# Shaping a minibinder against an MqsA family antitoxin

The starting design is a minibinder of 71 residues that lays one β-strand against its target and reaches neighboring surfaces with its loops. The target is a type II toxin-antitoxin system antitoxin of the MqsA family, from Peptacetobacter hiranonis. All structures and binding outcomes here are computed predictions, not laboratory measurements.

Target sequence: MREVFCTECREFVKCNVEDREVRDELRGKEYTYIAEITTCPICGEEVYIGEIDDRNMKKLYEEYRKEEGILSTEEIREIPKMLGMSEIELSQRLGWEDDTLSRYCEGKTPSKRYSDMLRDLRENFVEYLNILENSKYLIR

Starting design: METFEITDLKTDDDGDKWAKVKLPDGRILEVTVFSNGKVRVKLSKNGEILDIQYNPYIEPDRILVEIVVRK

The predicted pose of the binder on its target:
């Protein structure tokens, strides 16, 4: 139990954090997970605390990753190493913004489309390596 | 309590919108608007994430964020 500032009440209050099953939509699908919910005991409004909200979003994204088969951060980090490229170079070759792959390596959850592109690249490593040996190649 | 205005959001391939802003005093403010409408706010100083609470207000041309740094 923590003291937080309730902007509706304009005062510091002791809020309870309780576990609650929630349903959230993410990228066109609905997911169920256990969220930590903080509410003001005076007015009942939800209060957003950064650390708690981060944990809740991680839980939501974990359900999304499981359902859609999204590569883990660790799996993504290994792909540029496997190919002998920097994160920026691979991002460019995939037709992505320069920092896109680096953001995934830092923990951002990619779209299913981009995750599938990375999975295909990993799974066809031998064939892709043969292409690299014979020519430089840009992927769009 | 501090209030920040964010107007220049980049859009990711999945529709998430985000901004990373260096404040005049050297703090870094990061704001993400997820595709489900939720807003995440981080505030850091000297590489350390501050313990905050926040209230976002999404408007058509900007996002306002009220932030309180917790002790």
């Amino acid at each position: 139990m923590r003291e937080v500032f309730c902007t509706e009440c304009r005062e510091f209050v002791k809020c309870n954090v309780e576990d609650r099953e929630v349903r959230d939509e993410l990228r066109g699908k609905e997911y169920t997970y256990i969220a930590e919910i903080t509410t003001c005991p005076i007015c009942g409004e939800e209060v957003y605390i950064g650390e708690i909200d981060d944990r809740n979003m991680k839980k939501l994204y974990e359900e999304y990753r499981k359902e859609e088969g999204i590569l883990s951060t660790e799996e993504i980090r290994e792909i540029p190493k496997m190919l002998g490229m920097s994160e920026i170079e691979l991002s460019q070759r995939l037709g992505w913004e320069d920092d896109t792959l680096s953001r995934y390596c830092e923990g951002k959850t990619p779209s299913k489309r981009y995750s599938d592109m990375l999975r295909d690249l990993r799974e066809n490593f031998v064939e892709y390596l043969n292409i690299l040996e014979n020519s430089k190649y840009l992927i769009r | 309590m501090e209030t920040f205005e964010i107007t220049d959001l980049k859009t990711d391939d999945d529709g998430d919108k985000w901004a990373k802003v260096k404040l005049p005093d050297g703090r870094i403010l990061e704001v993400t608007v997820f595709s489900n409408g939720k807003v995440r706010v981080k505030l850091s100083k000297n590489g350390e994430i501050l313990d905050i609470q926040y209230n976002p207000y999404i408007e058509p041309d900007r996002i306002l964020v009220e932030i309180v740094v917790r002790k």

Binder I52 and Y54, in the sixth strand, pair through their backbones with target G50 and Y48. Binder F34 rests against target M57 and Y61, while binder D12, D14 and D16 form salt bridges in a basic patch made of target R27, R103 and K108. Each variant is compared with the parent sequence, the best design up to that point.

## Variant 1: Y54W

Binder Y54 lies against target Y48 and G50, with hydrogen bonds to the Y48 backbone and to D53. After Y54W, the predicted affinity is about the same, and the parent is kept.

Tryptophan loses those bonds but covers target G50 and D53, and binder S35 and R70 gain bonds to the target backbone. Another large ring apparently serves about as well.

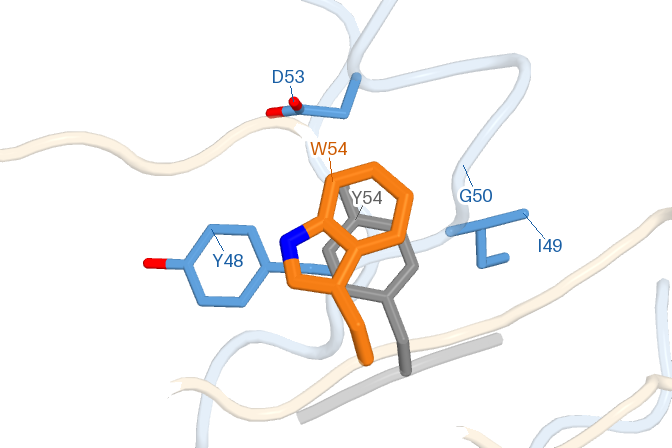
Y54W beside target Y48, G50 and D53, with the old side chain gray, the new one orange and target residues blue. In every panel, a dashed line is a polar contact in that particular model; the discussion ignores those that don't recur across predictions.

## Variant 2: Y54N

The same binder tyrosine, spanning target Y48, G50 and D53, becomes asparagine. In this variant, predicted recognition is poorer, and tyrosine stays.

The complex is too uncertain for contacts to be assigned. Together with the tryptophan result, this suggests that the site needs a broad aromatic surface.

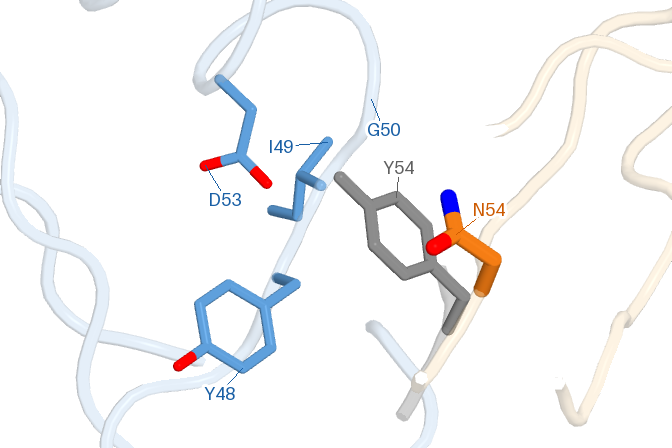
Y54N with target Y48, G50 and D53.

## Variant 3: D14I and N55K

Binder D14 forms salt bridges with target R27 and K108, and binder N55 hydrogen-bonds to target T7. With D14I and N55K, the modelled affinity rises, and both enter the parent sequence.

I14 nestles among target R27, Y61, Y64, T109, P110 and S111, and makes a backbone hydrogen bond to R27. K55 forms a salt bridge with target E8. Either nonpolar burial or the new charge pair could account for the gain.

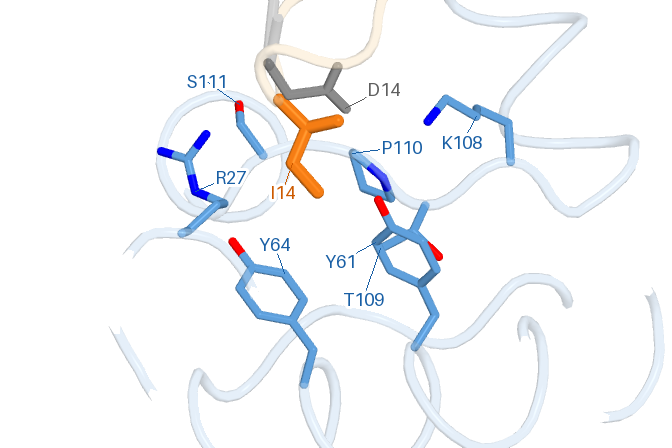
D14I among target R27, Y61, Y64, K108 and P110.

## Variant 4: R70Y

Binder R70 bonds to the backbone of target E3 but sits near the positive target R2. After R70Y, the predicted affinity is higher, and the substitution is carried forward.

Tyrosine hydrogen-bonds to the backbone of target F5, and binder K55 gains a bond to target T7. Relief from charge repulsion probably contributes alongside these bonds.

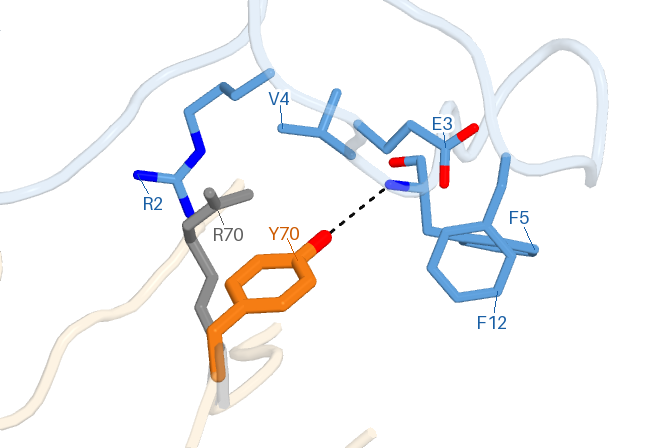
R70Y beside target R2, E3 and F5.

## Variant 5: I49V

Binder I49 occupies a loop without lasting contact with the target. In the I49V variant, predicted recognition is essentially intact, and the parent stands.

Valine is equally remote, so losing a methyl group here plausibly matters little.

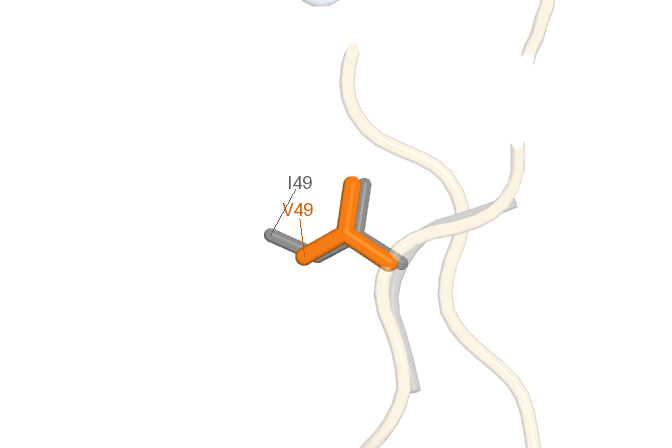
I49V, with no target residue near enough to show.

## Variant 6: I14E and W18Y

Binder I14 sits among target R27, Y64 and P110, and binder W18 leans on target R103. With I14E and W18Y, the computed affinity falls sharply, and neither is kept.

E14 forms a salt bridge with target K108 and a hydrogen bond to Y104, while Y18 bonds to target R103. However, position 14 leaves target Y64 and P110, and binder D13 releases target S111. Polar bonds may be poor compensation for nonpolar packing, though either substitution could be responsible.

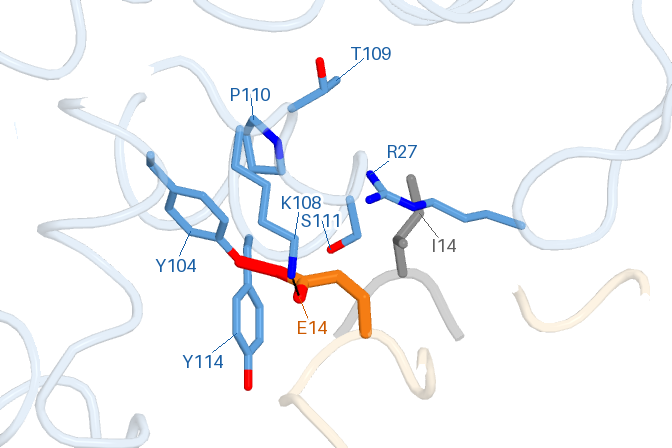
I14E near target R27, Y104, K108 and S111.

## Variant 7: Y70D

Binder Y70 hydrogen-bonds to the backbone of target F5. After Y70D, the predicted affinity is lower, so tyrosine remains.

Aspartate only grazes target R2, and the backbone bond is gone. Reach and ring surface seem to count for more here than a charge opposite to the arginine's.

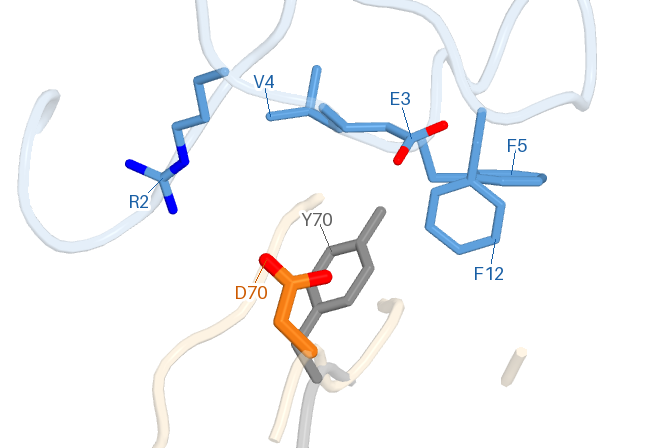
Y70D near target R2 and F5.

## Variant 8: Q53A

Binder Q53 bonds to the backbone of target F5 and fits against F5, V47 and I49. In the Q53A variant, predicted recognition is much poorer, and the parent is retained.

Alanine scarcely reaches the target. Binder Y54 also loses its backbone pairing with target Y48, and binder K55 its bond to target T7. Glutamine likely holds this stretch of strand in place.

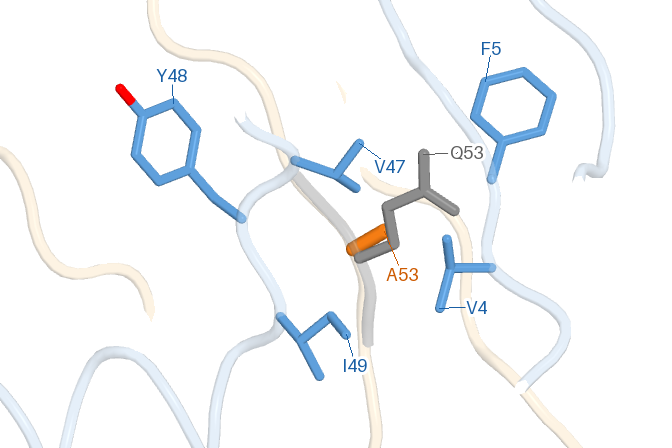
Q53A among target F5, V47, Y48 and I49.

## Variant 9: D51T

In the parent, binder D51 forms a salt bridge with target R2. With D51T, the modelled affinity drops steeply, and aspartate stays.

Threonine merely brushes target R2 and E51. Nothing else shifts, which points to the lost charge pair as the cause.

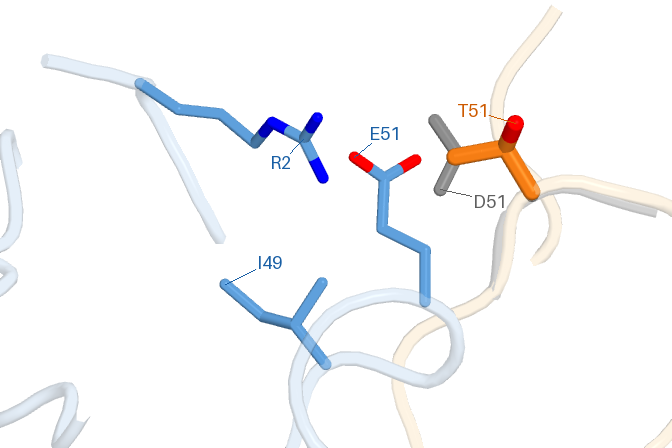
D51T near target R2 and E51.

## Variant 10: K10V and N36G

Binder K10 lightly touches target E97, and binder N36 skims target D24, E25 and L60. After K10V and N36G, the predicted affinity is lower, and both are dropped.

V10 has no persistent contact, and G36 keeps only a faint one with target E25. Such marginal changes do not explain the decline or identify its source.

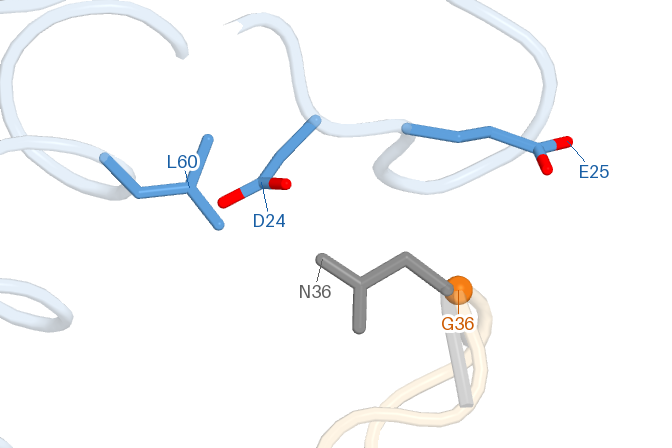
N36G near target D24, E25 and L60.

## Variant 11: R40G

Binder R40 forms a salt bridge with target D54. In the R40G variant, predicted recognition is better, and this becomes the parent sequence.

Glycine makes no lasting contact, and binder Y54 lets go of target D53. Elsewhere, binder D12 gains a salt bridge with target R103, and binder N36 a hydrogen bond to target D24. Removing the long side chain may let the binder settle differently, but the local contacts do not explain the gain.

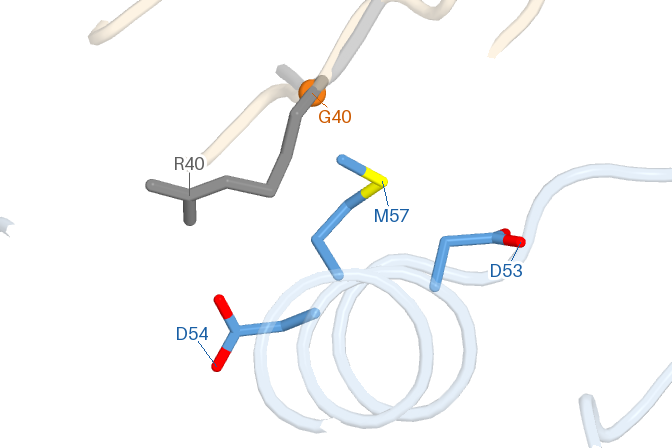
R40G opposite target D53, D54 and M57.

## Variant 12: S35E

Binder S35 is in slight contact with target L26 and R27. With S35E, the computed affinity holds roughly steady, and serine is kept.

Glutamate lies along target L26 and bonds to the R27 backbone, while binder K38 withdraws from target M57. These changes may cancel.

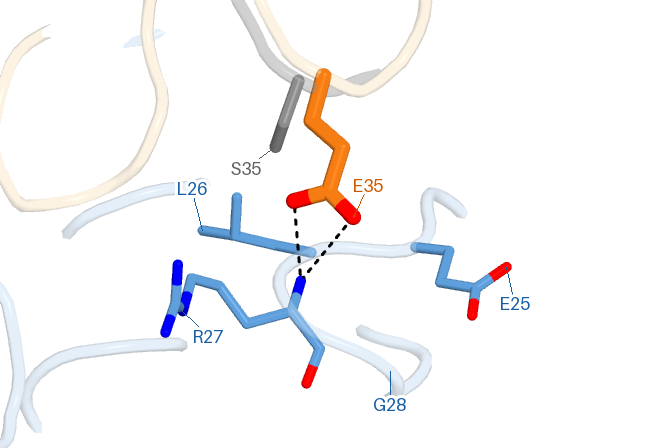
S35E beside target L26 and R27.

## Variant 13: K45D and V69E

Neither K45 nor V69 of the binder touches the target consistently. After K45D and V69E, the predicted affinity is lower, and the parent stands.

D45 remains clear of the target, E69 grazes target F5 and F12, and binder Y70 loses its bond to the F5 backbone. An acid beside these rings may unsettle the end of the binder, but the two substitutions cannot be separated.

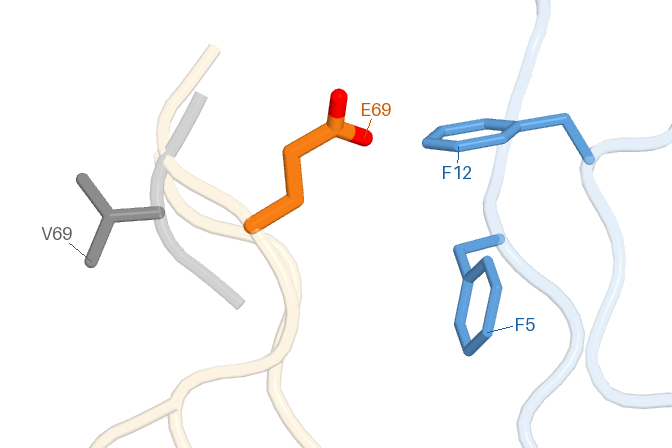
V69E near target F5 and F12.

## Variant 14: K42H

Binder K42 now forms a salt bridge with target D54. In the K42H variant, predicted recognition is poorer, so lysine remains.

Histidine still touches and hydrogen-bonds to target D54, but is mostly uncharged at neutral pH. With binder R40 already removed, this remaining positive charge probably matters.

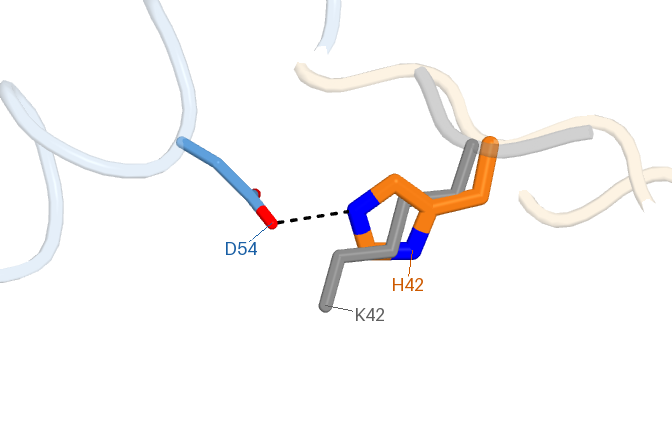
K42H facing target D54.

## Variant 15: E66Y

Binder E66 makes glancing contact with target T7. With E66Y, the modelled affinity changes little, and the parent is kept.

The ring finds no stable partner on the target, which suggests a peripheral position.

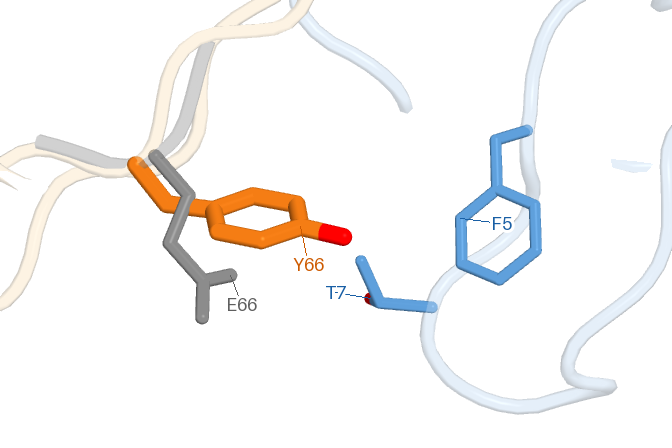
E66Y near target F5 and T7.

## Variant 16: I52G

Binder I52 pairs through its backbone with target G50. After I52G, the predicted affinity is much lower, and isoleucine stays.

The pairing survives, but binder Q53 leaves target V47, and binder K55 loses its bond to target T7. A β-branched residue favors an extended strand, so flexible glycine probably loosens the binder's edge.

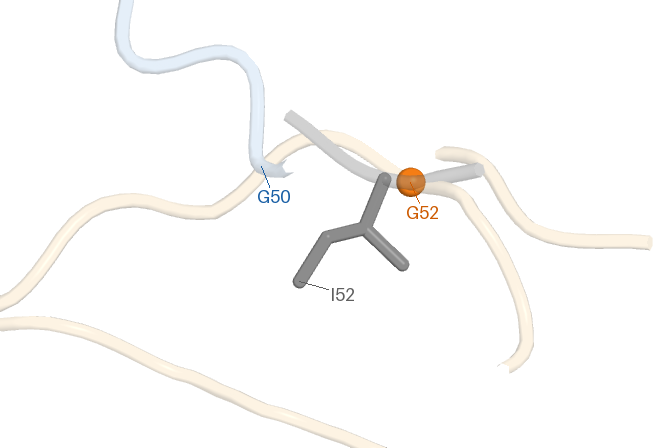
I52G opposite target G50.

## Variant 17: I14D and Y70K

Binder I14 is surrounded by target R27, Y61, Y64 and P110, while binder Y70 rests on target R2 and V4 and bonds to the F5 backbone. In the variant with I14D and Y70K, predicted recognition is much poorer, and neither is adopted.

D14 regains salt bridges with target R27 and K108 but abandons the tyrosines and proline. K70 bonds to the backbone of target E3, as arginine did. Both positions give up nonpolar contact, a likely cost that cannot be assigned to either alone.

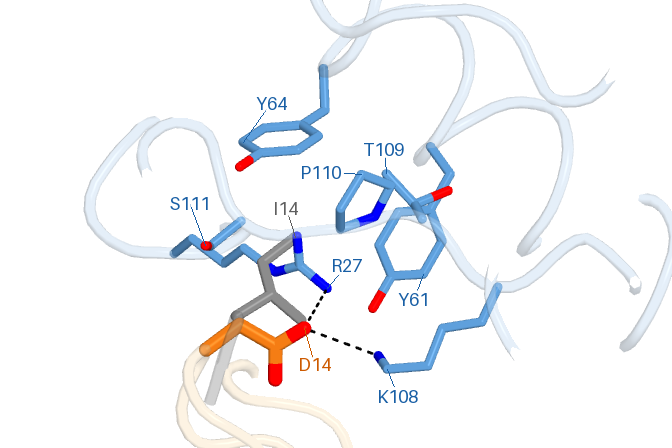
I14D among target R27, Y61, Y64, K108 and P110.

## What the target wants

The best design is variant 11, which carries D14I, N55K, R70Y and R40G. Its interface is modelled with confidence, and its predicted binding is far better than that of the starting design.

Final design: METFEITDLKTDDIGDKWAKVKLPDGRILEVTVFSNGKVGVKLSKNGEILDIQYKPYIEPDRILVEIVVYK

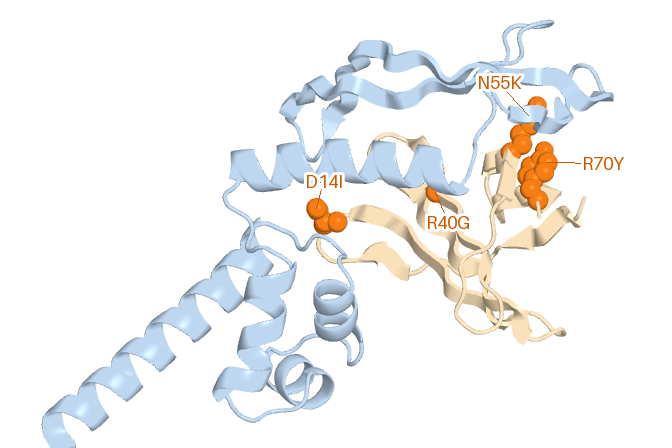
The final complex, with the target pale blue, the binder pale orange and side chains that differ from the start as orange spheres.

The predictions favor a firm binder strand along target Y48 to G50. It calls for aspartate at 51 to meet target R2, a strand-forming residue such as isoleucine at 52, glutamine at 53 to reach the target F5 backbone, and a large aromatic residue at 54. Nearby, tyrosine suits binder position 70, and lysine at 42 complements target D54.

The predictions also favor isoleucine at binder position 14, against target Y61, Y64 and P110, and lysine at 55, beside target E8, although neither is tested alone. Small side chains at binder positions 52 to 54, loss of charge at 42 or 51, and aspartate at 70 are best avoided, as probably are acids at 14. A salt bridge is not automatically an asset: at binder position 40, the predictions prefer glycine to an arginine that makes one.